Researcher: The target is the flagellar transcriptional regulator FlhC from Alcaligenaceae: MTEVLVAAGMHTQRPEPRRPRSVAQEGHEIATASKMIELGARLQVVESETRLSHDRLSRLYREILGASAPKGMLPFSVDWYLPWRQNIHATTFVGLFRFFQEEAGCSGPGALIRAYEIYRSNREVRAEPEPVLSFTRAWMLMKFFKSAQLVLAPCVQCPLRFLRHSEDLKVGYVCPLCKPPARSLGVMAKRFRTNNGD

The starting nanobody, numbered sequentially, is: QVQLVESGGGLVQAGGSLRLSCAASGFTYSLYIMHWYRQAPGKEREWVAAIFGGFSGTHYADSVKGRFTISRDNAKNTVYLQMNSLKPEDTAVYYCNVNPLGSYGKEPRYWGQGTQVTVSA

Modelled complex:
């Protein structure tokens, strides 16, 4: 089938649940929030993905990390995902997230968590002091993808598709792995080309 | 050209084991997901297991967790599905499939012809 059209507003009409009726449900929410915090999520991300109050999340954040949650605006730029290195990482993450959501049947926060865990397990990502794609940037990436501000465009030289700005689609696109920047020639080919028996 | 060749199917009694193989060739990238699917007669094709290329990760459908193990032999570029404690409801044609990351949902998904697994009571 062609491109999946993701409807905005994935949460339907409100359920009744400002006052959770179930200790088990609240425990599940706390576990989900805790996992996101451990993966480095900004507080705003956790607030968006759980039904826990700001005050409870702030306390949980402090309990888990031993420090107050960072303040400030989330990064809000589609263009951040377009440079060569960021684009490869972002495209990789979109693929992982879609697998967990579409094939493995994971819910929104569950799919995000599982995809990010796999992304972080990559040897090249683990070798860096900080991952190119933080948890918060992975979350924001999926917002841009669901809103179709970023779309997957096919490479004319290989079967891969890479993220492009939806307003900048040109015929004859060649992806970053097939035509890397000159200064990175060879490095990227070793990391992301064939799996040749490592 | 991506090519996938499944093998290892057969007839086995309940409680027995089989190992399926999927030999893969023709792709030049390390970013992919390899899957096993199965289709029983009169039913929809269902996902069974996945292994991620270039990452440490496997994932299983609930119906097979603890009984099936997906693995990879990098030297042979082959993915395996070890099926233990087989039940009659595992009877199906088993397919392997590769999906390059970034092309999921909009691109050719390569399928083999499948290998029949029959589990007798």
């Amino acid at each position: 089938m062609t491109e999946v059209l993701v409807a905005a507003g994935m949460h339907t009409q409100r359920p009744e649940p400002r006052r959770p009726r179930s200790v088990a449900q609240e425990g599940h929410e706390i576990a989900t929030a805790s996992k996101m915090i451990e993966l480095g999520a900004r507080l705003q991300v956790v607030e968006s993905e759980t039904r826990l109050s700001h005050d409870r999340l702030s306390r949980l954040y402090r309990e888990i990390l031993g420090a107050s949650a960072p303040k400030g605006m989330l990064p809000f730029s589609v263009d951040w995902y377009l440079p060569w290195r960021q684009n490869i990482h972002a495209t990789t993450f979109v693929g992982l997230f879609r697998f967990f959501q579409e094939e493995a049947g994971c819910s929104g926060p569950g799919a995000l968590i599982r995809a990010y865990e796999i992304y972080r397990s990559n040897r090249e990502v683990r070798a860096e002091p900080e991952p190119v794609l933080s948890f918060t940037r992975a979350w924001m990436l999926m917002k841009f993808f669901k809103s179709a501000q970023l779309v997957l465009a096919p490479c004319v030289q290989c079967p891969l598709r890479f993220l492009r700005h939806s307003e900048d689609l040109k015929v004859g696109y060649v992806c970053p792995l097939c035509k890397p920047p000159a200064r990175s020639l060879g490095v990227m080919a070793k990391r992301f080309r064939t799996n040749n028996g490592d | 050209q991506v090519q996938l060749v499944e093998s290892g199917g057969g007839l086995v009694q309940a409680g027995g084991s089989l190992r399926l193989s999927c030999a893969a060739s023709g792709f030049t990238y390390s970013l992919y997901i390899m899957h096993w699917y199965r289709q029983a007669p009169g039913k929809e094709r269902e996902w069974v297991a996945a292994i991620f290329g270039g990452f440490s990760g496997t994932h299983y459908a609930d119906s097979v967790k603890g009984r099936f193990t997906i693995s990879r032999d990098n030297a042979k570029n082959t993915v395996y599905l070890q099926m233990n404690s087989l039940k009659p409801e595992d009877t199906a044609v088993y397919y392997c499939n590769v999906n390059p990351l970034g092309s999921y949902g909009k691109e050719p998904r390569y399928w083999g012809q499948g290998t029949q697994v029959t589990v007798s009571a």

Modeller: Every structure and binding effect here is a computational prediction rather than a measurement.

Researcher: The binder's Tyr29, in CDR1, rests against target Pro159 and Leu160. Does Y29S leave predicted affinity intact?

Modeller: Yes, it is about level, and the starting design remains the parent. Ser29 only grazes target Leu160, Leu177, Phe192 and Arg193, so the ring seems dispensable in this design.

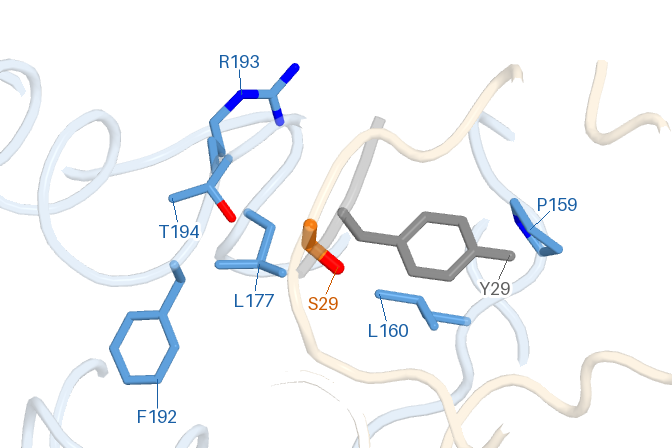
Y29S near target Pro159, Leu160 and Phe192, with the old side chain gray, the new one orange and target residues blue. Here and below, any dashes link polar atoms that lie close in one sampled model; a bond that most other predictions lack is treated as absent in the text.

Researcher: In CDR2, Phe52 nestles among target Leu96, Phe99, Phe100 and Ile118, while Phe55 meets target Thr92 and Asn122. How does F52Y with F55W stack up against the parent?

Modeller: Far behind in predicted binding, with no reliable bound arrangement. A hydroxyl may suit that greasy patch poorly, or tryptophan may be too bulky; the pair doesn't tell us which.

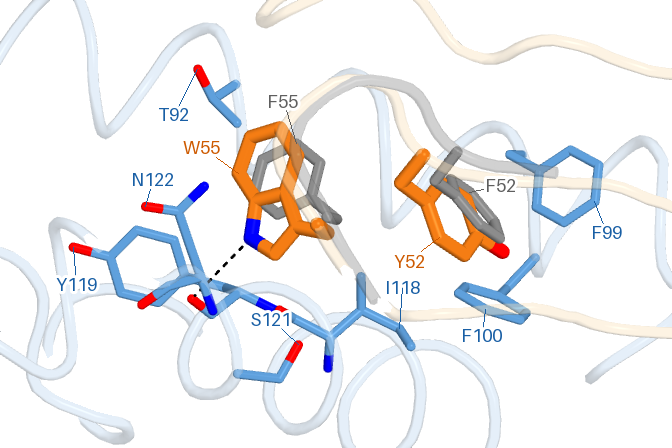
F52Y and F55W with target Phe99, Phe100, Ile118 and Asn122.

Researcher: At those same positions, does F52M with F55T impair binding?

Modeller: Yes, predicted binding is impaired. The binder shifts, Met52 keeps target Leu96 and Ile118 but loses both phenylalanines, and Thr55 just brushes target Ser121. The original rings probably cover this surface better.

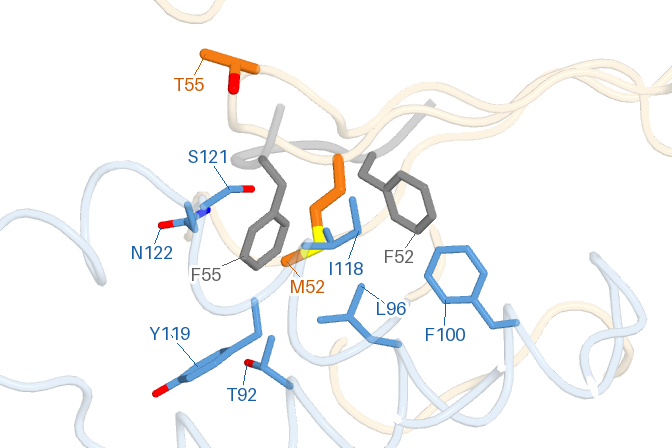
F52M and F55T with target Thr92, Leu96, Phe100 and Ile118.

Researcher: The binder's Ser56 skims target Ile118 and Ser121, and Lys106 in CDR3 has no stable partner. Is binding gained or reduced with S56D and K106Q?

Modeller: Gained, by a large predicted margin, so this candidate becomes the parent. Asp56 forms a salt bridge with target Arg126 and a backbone hydrogen bond to target Ser121, while binder Phe55 and Leu101 reach target Leu96. Gln106 has no lasting contact. The charge pairing is a plausible cause, though both mutations may contribute.

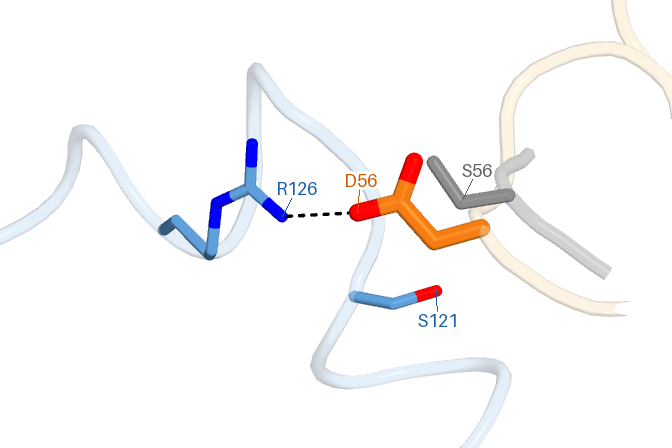
S56D with target Ser121 and Arg126.

Researcher: The binder's Tyr104 lies against target Arg98. Does Y104L, with Q106K restoring the lysine, leave affinity intact?

Modeller: No, predicted affinity drops sharply. Leu104 still touches that arginine and Lys106 finds no partner, while binder Phe55 loses target Leu96. An aromatic face may suit arginine better, or lysine may be unwelcome near target Arg161.

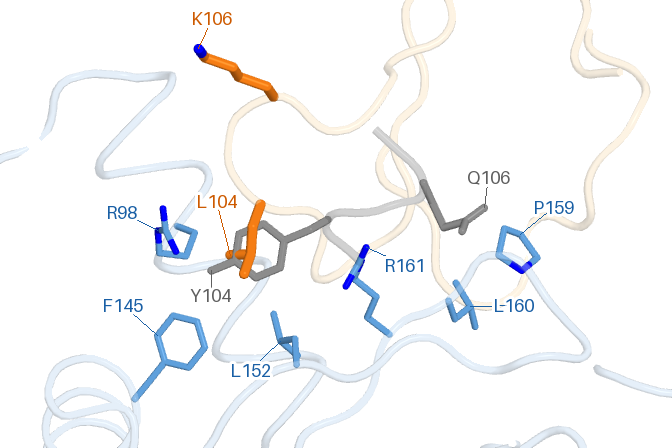
Y104L and Q106K with target Arg98, Leu160 and Arg161.

Researcher: The binder's Asp56 engages target Ser121 and Arg126. How does D56F compare with the parent?

Modeller: Far behind, as modelled. Phe56 gives up the salt bridge and hydrogen bond for contacts with target Thr92, Leu96, Ile118 and Tyr119. Binder Phe55 loses target Leu96 and Ile118, suggesting that the rings compete for one patch.

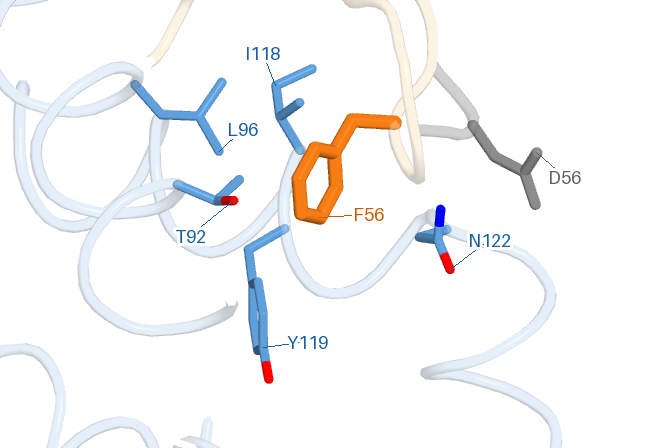
D56F with target Leu96, Ile118 and Tyr119, the old binder overlaid on the new pose.

Researcher: Thr28, in CDR1, lightly touches the target from Phe192 to Asn195. Does T28N impair binding?

Modeller: Yes, it is predicted to. Asn28 grazes only target Asn195, and binder Asp56 loses its packing against target Ser121. Such faint contacts don't readily explain the drop.

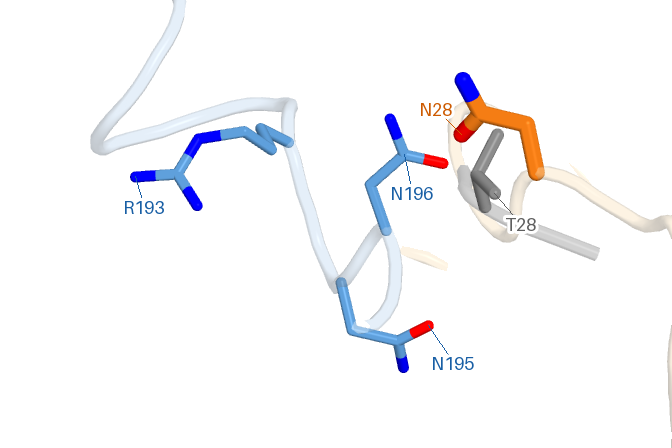
T28N with target Arg193, Asn195 and Asn196.

Researcher: The binder's Gly57 skims target Ile118, and Leu101 in CDR3 covers target Thr92, Gly95 and Leu96. Is binding gained or reduced with G57V and L101M?

Modeller: Greatly reduced in the prediction, which finds no dependable placement for the binder. Valine may strain CDR2, or flexible methionine may fit the helix less snugly than leucine.

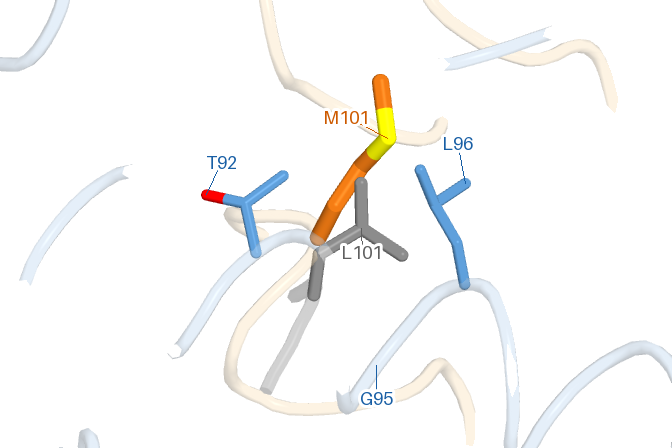
L101M with target Thr92, Gly95 and Leu96.

Researcher: Leu31, in CDR1, leans on target Phe192. Does L31F leave affinity intact?

Modeller: Predicted affinity actually increases, making this the parent. Phe31 contacts target Met188 instead, and binder Gly102 gains a backbone-to-backbone hydrogen bond with target Arg161. Aromatic rings pair well with methionine, which may explain the gain.

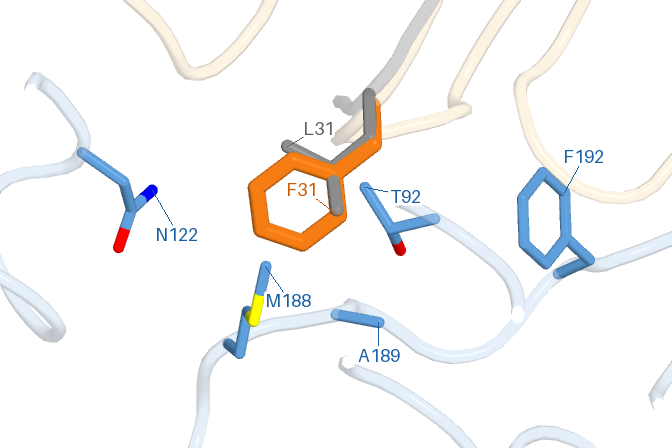
L31F with target Met188, Ala189 and Phe192.

Researcher: The binder's Gly54 and Gly102 hydrogen-bond through their backbones to target Asn122 and Arg161, respectively. How does G54L with G102A stack up?

Modeller: Far behind the parent in predicted binding. Leu54 keeps its bond, while Ala102 trades its own for contact with target Leu160 and Phe162. Binder Asp56 no longer sits snugly against target Ser121. Either glycine might be providing needed room or flexibility.

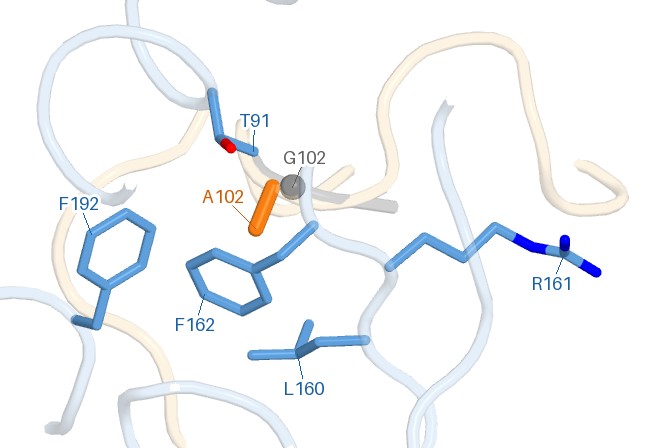
G102A with target Leu160, Arg161 and Phe162.

Researcher: The binder's His35 touches target Phe99, beside Phe52 in its hydrophobic patch. Does H35Y with F52M impair binding?

Modeller: Yes, severely, according to the prediction. Tyr35 still meets target Phe99, but Met52 loses target Leu96. The binder shifts, and its Gly102 loses the hydrogen bond to target Arg161. Crowding from tyrosine or loss of the Phe52 ring could be responsible.

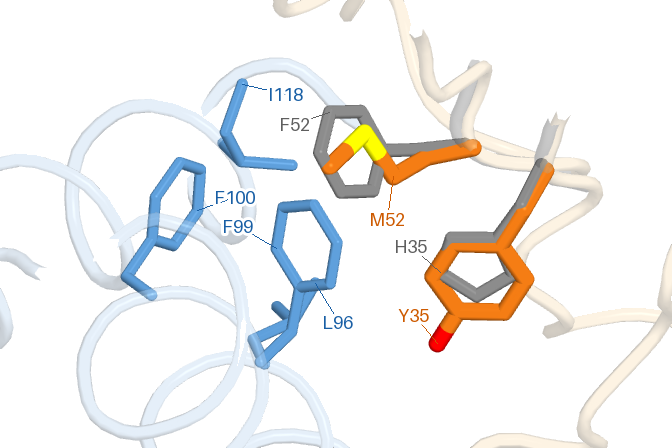
H35Y and F52M with target Leu96, Phe99, Phe100 and Ile118.

Researcher: In CDR3, Ser103 brushes target Pro159, Leu160 and Arg161, and Arg109 now has no steady partner. Is binding gained or reduced with S103R and R109A?

Modeller: Neither; predicted binding is about unchanged, and the parent stays. Arg103 lies along target Pro159 and Leu160, while Ala109 makes no lasting contact. Both positions appear tolerant, although opposing effects could cancel.

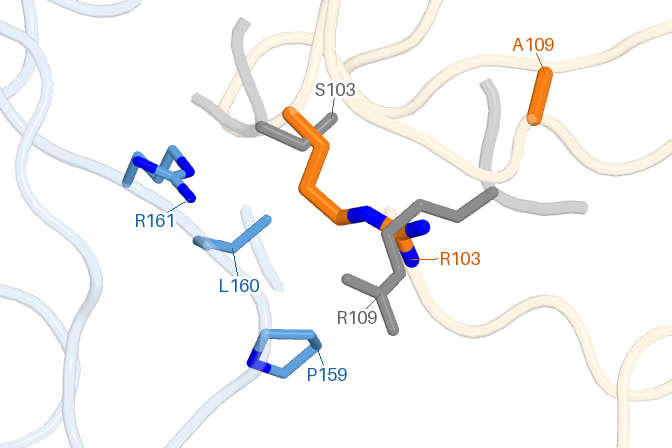
S103R and R109A with target Pro159, Leu160 and Arg161.

Researcher: The binder's Tyr29 touches target Pro159, and Phe55 now spans target Thr92, Leu96, Ile118, Tyr119 and Asn122. Does Y29R with F55Y leave affinity intact?

Modeller: No, predicted affinity falls steeply. Arg29 meets target Leu160, and Tyr55 hydrogen-bonds to target Thr92 while keeping its other neighbors. Binder Gly102 loses its bond to target Arg161. Placing a charge or a hydroxyl against largely nonpolar surface may cost more than the new bond repays.

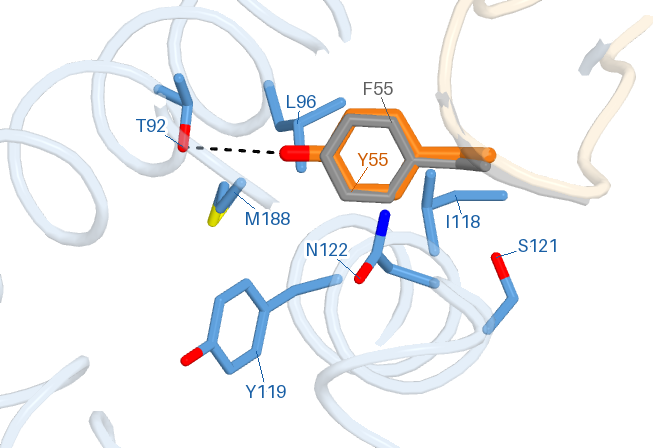
F55Y with target Thr92, Leu96, Ile118, Tyr119 and Asn122.

Researcher: Taking Tyr29 alone, against target Pro159, how does Y29G compare with the parent?

Modeller: Far behind in the prediction. Gly29 holds no steady contact, and the binder's Tyr37, His59 and Gly102 lose contacts with target Glu103, Arg114 and Arg161, respectively. Serine was tolerated in an earlier parent, so glycine may loosen CDR1, or the ring may matter more now.

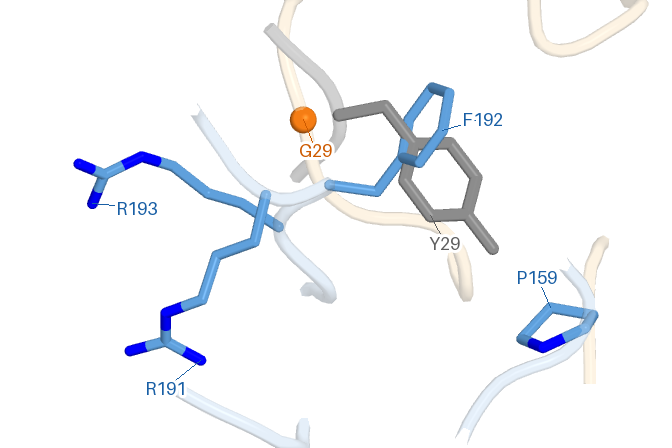
Y29G with target Pro159, Arg191, Phe192 and Arg193.

Researcher: The binder's Gly102 has that backbone bond to target Arg161. Does G102A by itself impair binding?

Modeller: No, it improves predicted binding and is carried forward. Ala102 exchanges the bond for contact with target Leu160 and Phe162, and binder Pro108 reaches target Pro159. The methyl group probably fills a small hydrophobic gap. This also points to G54L as the liability in the earlier pair.

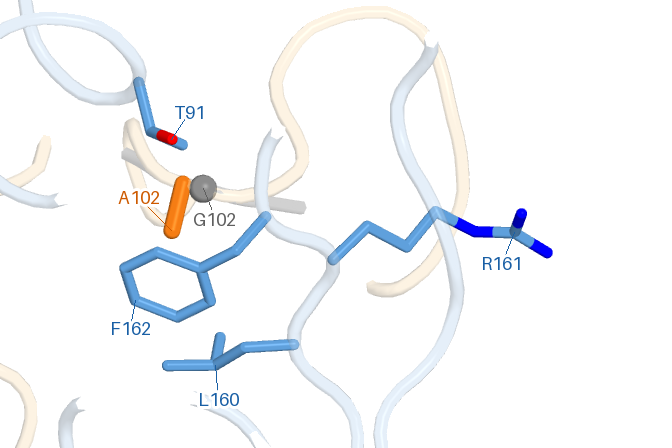
G102A with target Thr91, Leu160, Arg161 and Phe162.

Researcher: Which design is best overall?

Modeller: This last candidate, carrying L31F, S56D, G102A and K106Q. It is predicted to bind far better than the start, with a confidently modelled interface: QVQLVESGGGLVQAGGSLRLSCAASGFTYSFYIMHWYRQAPGKEREWVAAIFGGFDGTHYADSVKGRFTISRDNAKNTVYLQMNSLKPEDTAVYYCNVNPLASYGQEPRYWGQGTQVTVSA

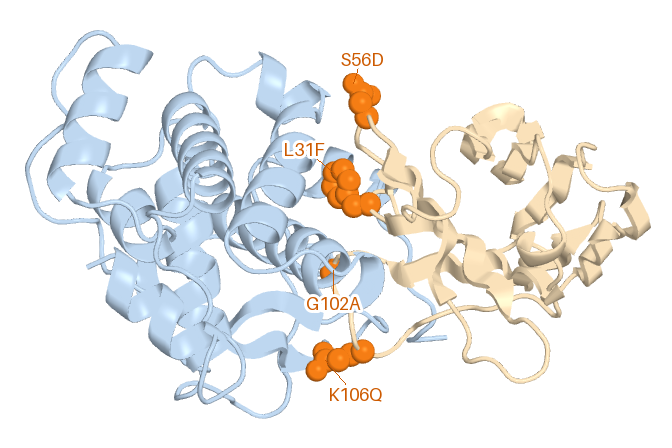
The final complex, with the target pale blue, the binder pale orange and side chains that differ from the start as orange spheres.

Researcher: What does this target want from a binder?

Modeller: The predictions favor hydrophobic coverage of the target's helical face around Leu96, Phe99, Phe100 and Ile118. The binder supplies phenylalanines at 52 and 55 and leucine at 101, with Ile33, His35, Trp47, Ala50 and His59 surrounding target Phe99. Around that core, they favor binder Asp56 facing target Arg126, Tyr104 against target Arg98, and Tyr37 hydrogen-bonding to target Glu103, though several of these positions were never varied alone.

They also favor phenylalanine at binder position 31 and a small methyl group at 102, beside target Leu160 and Phe162. They disfavor glycine at 29, asparagine at 28, a ring at 56 and, by inference, bulk at 54. Every candidate that replaced binder Phe52 or Phe55 lost predicted affinity, always alongside another mutation, so the predictions favor keeping both rings.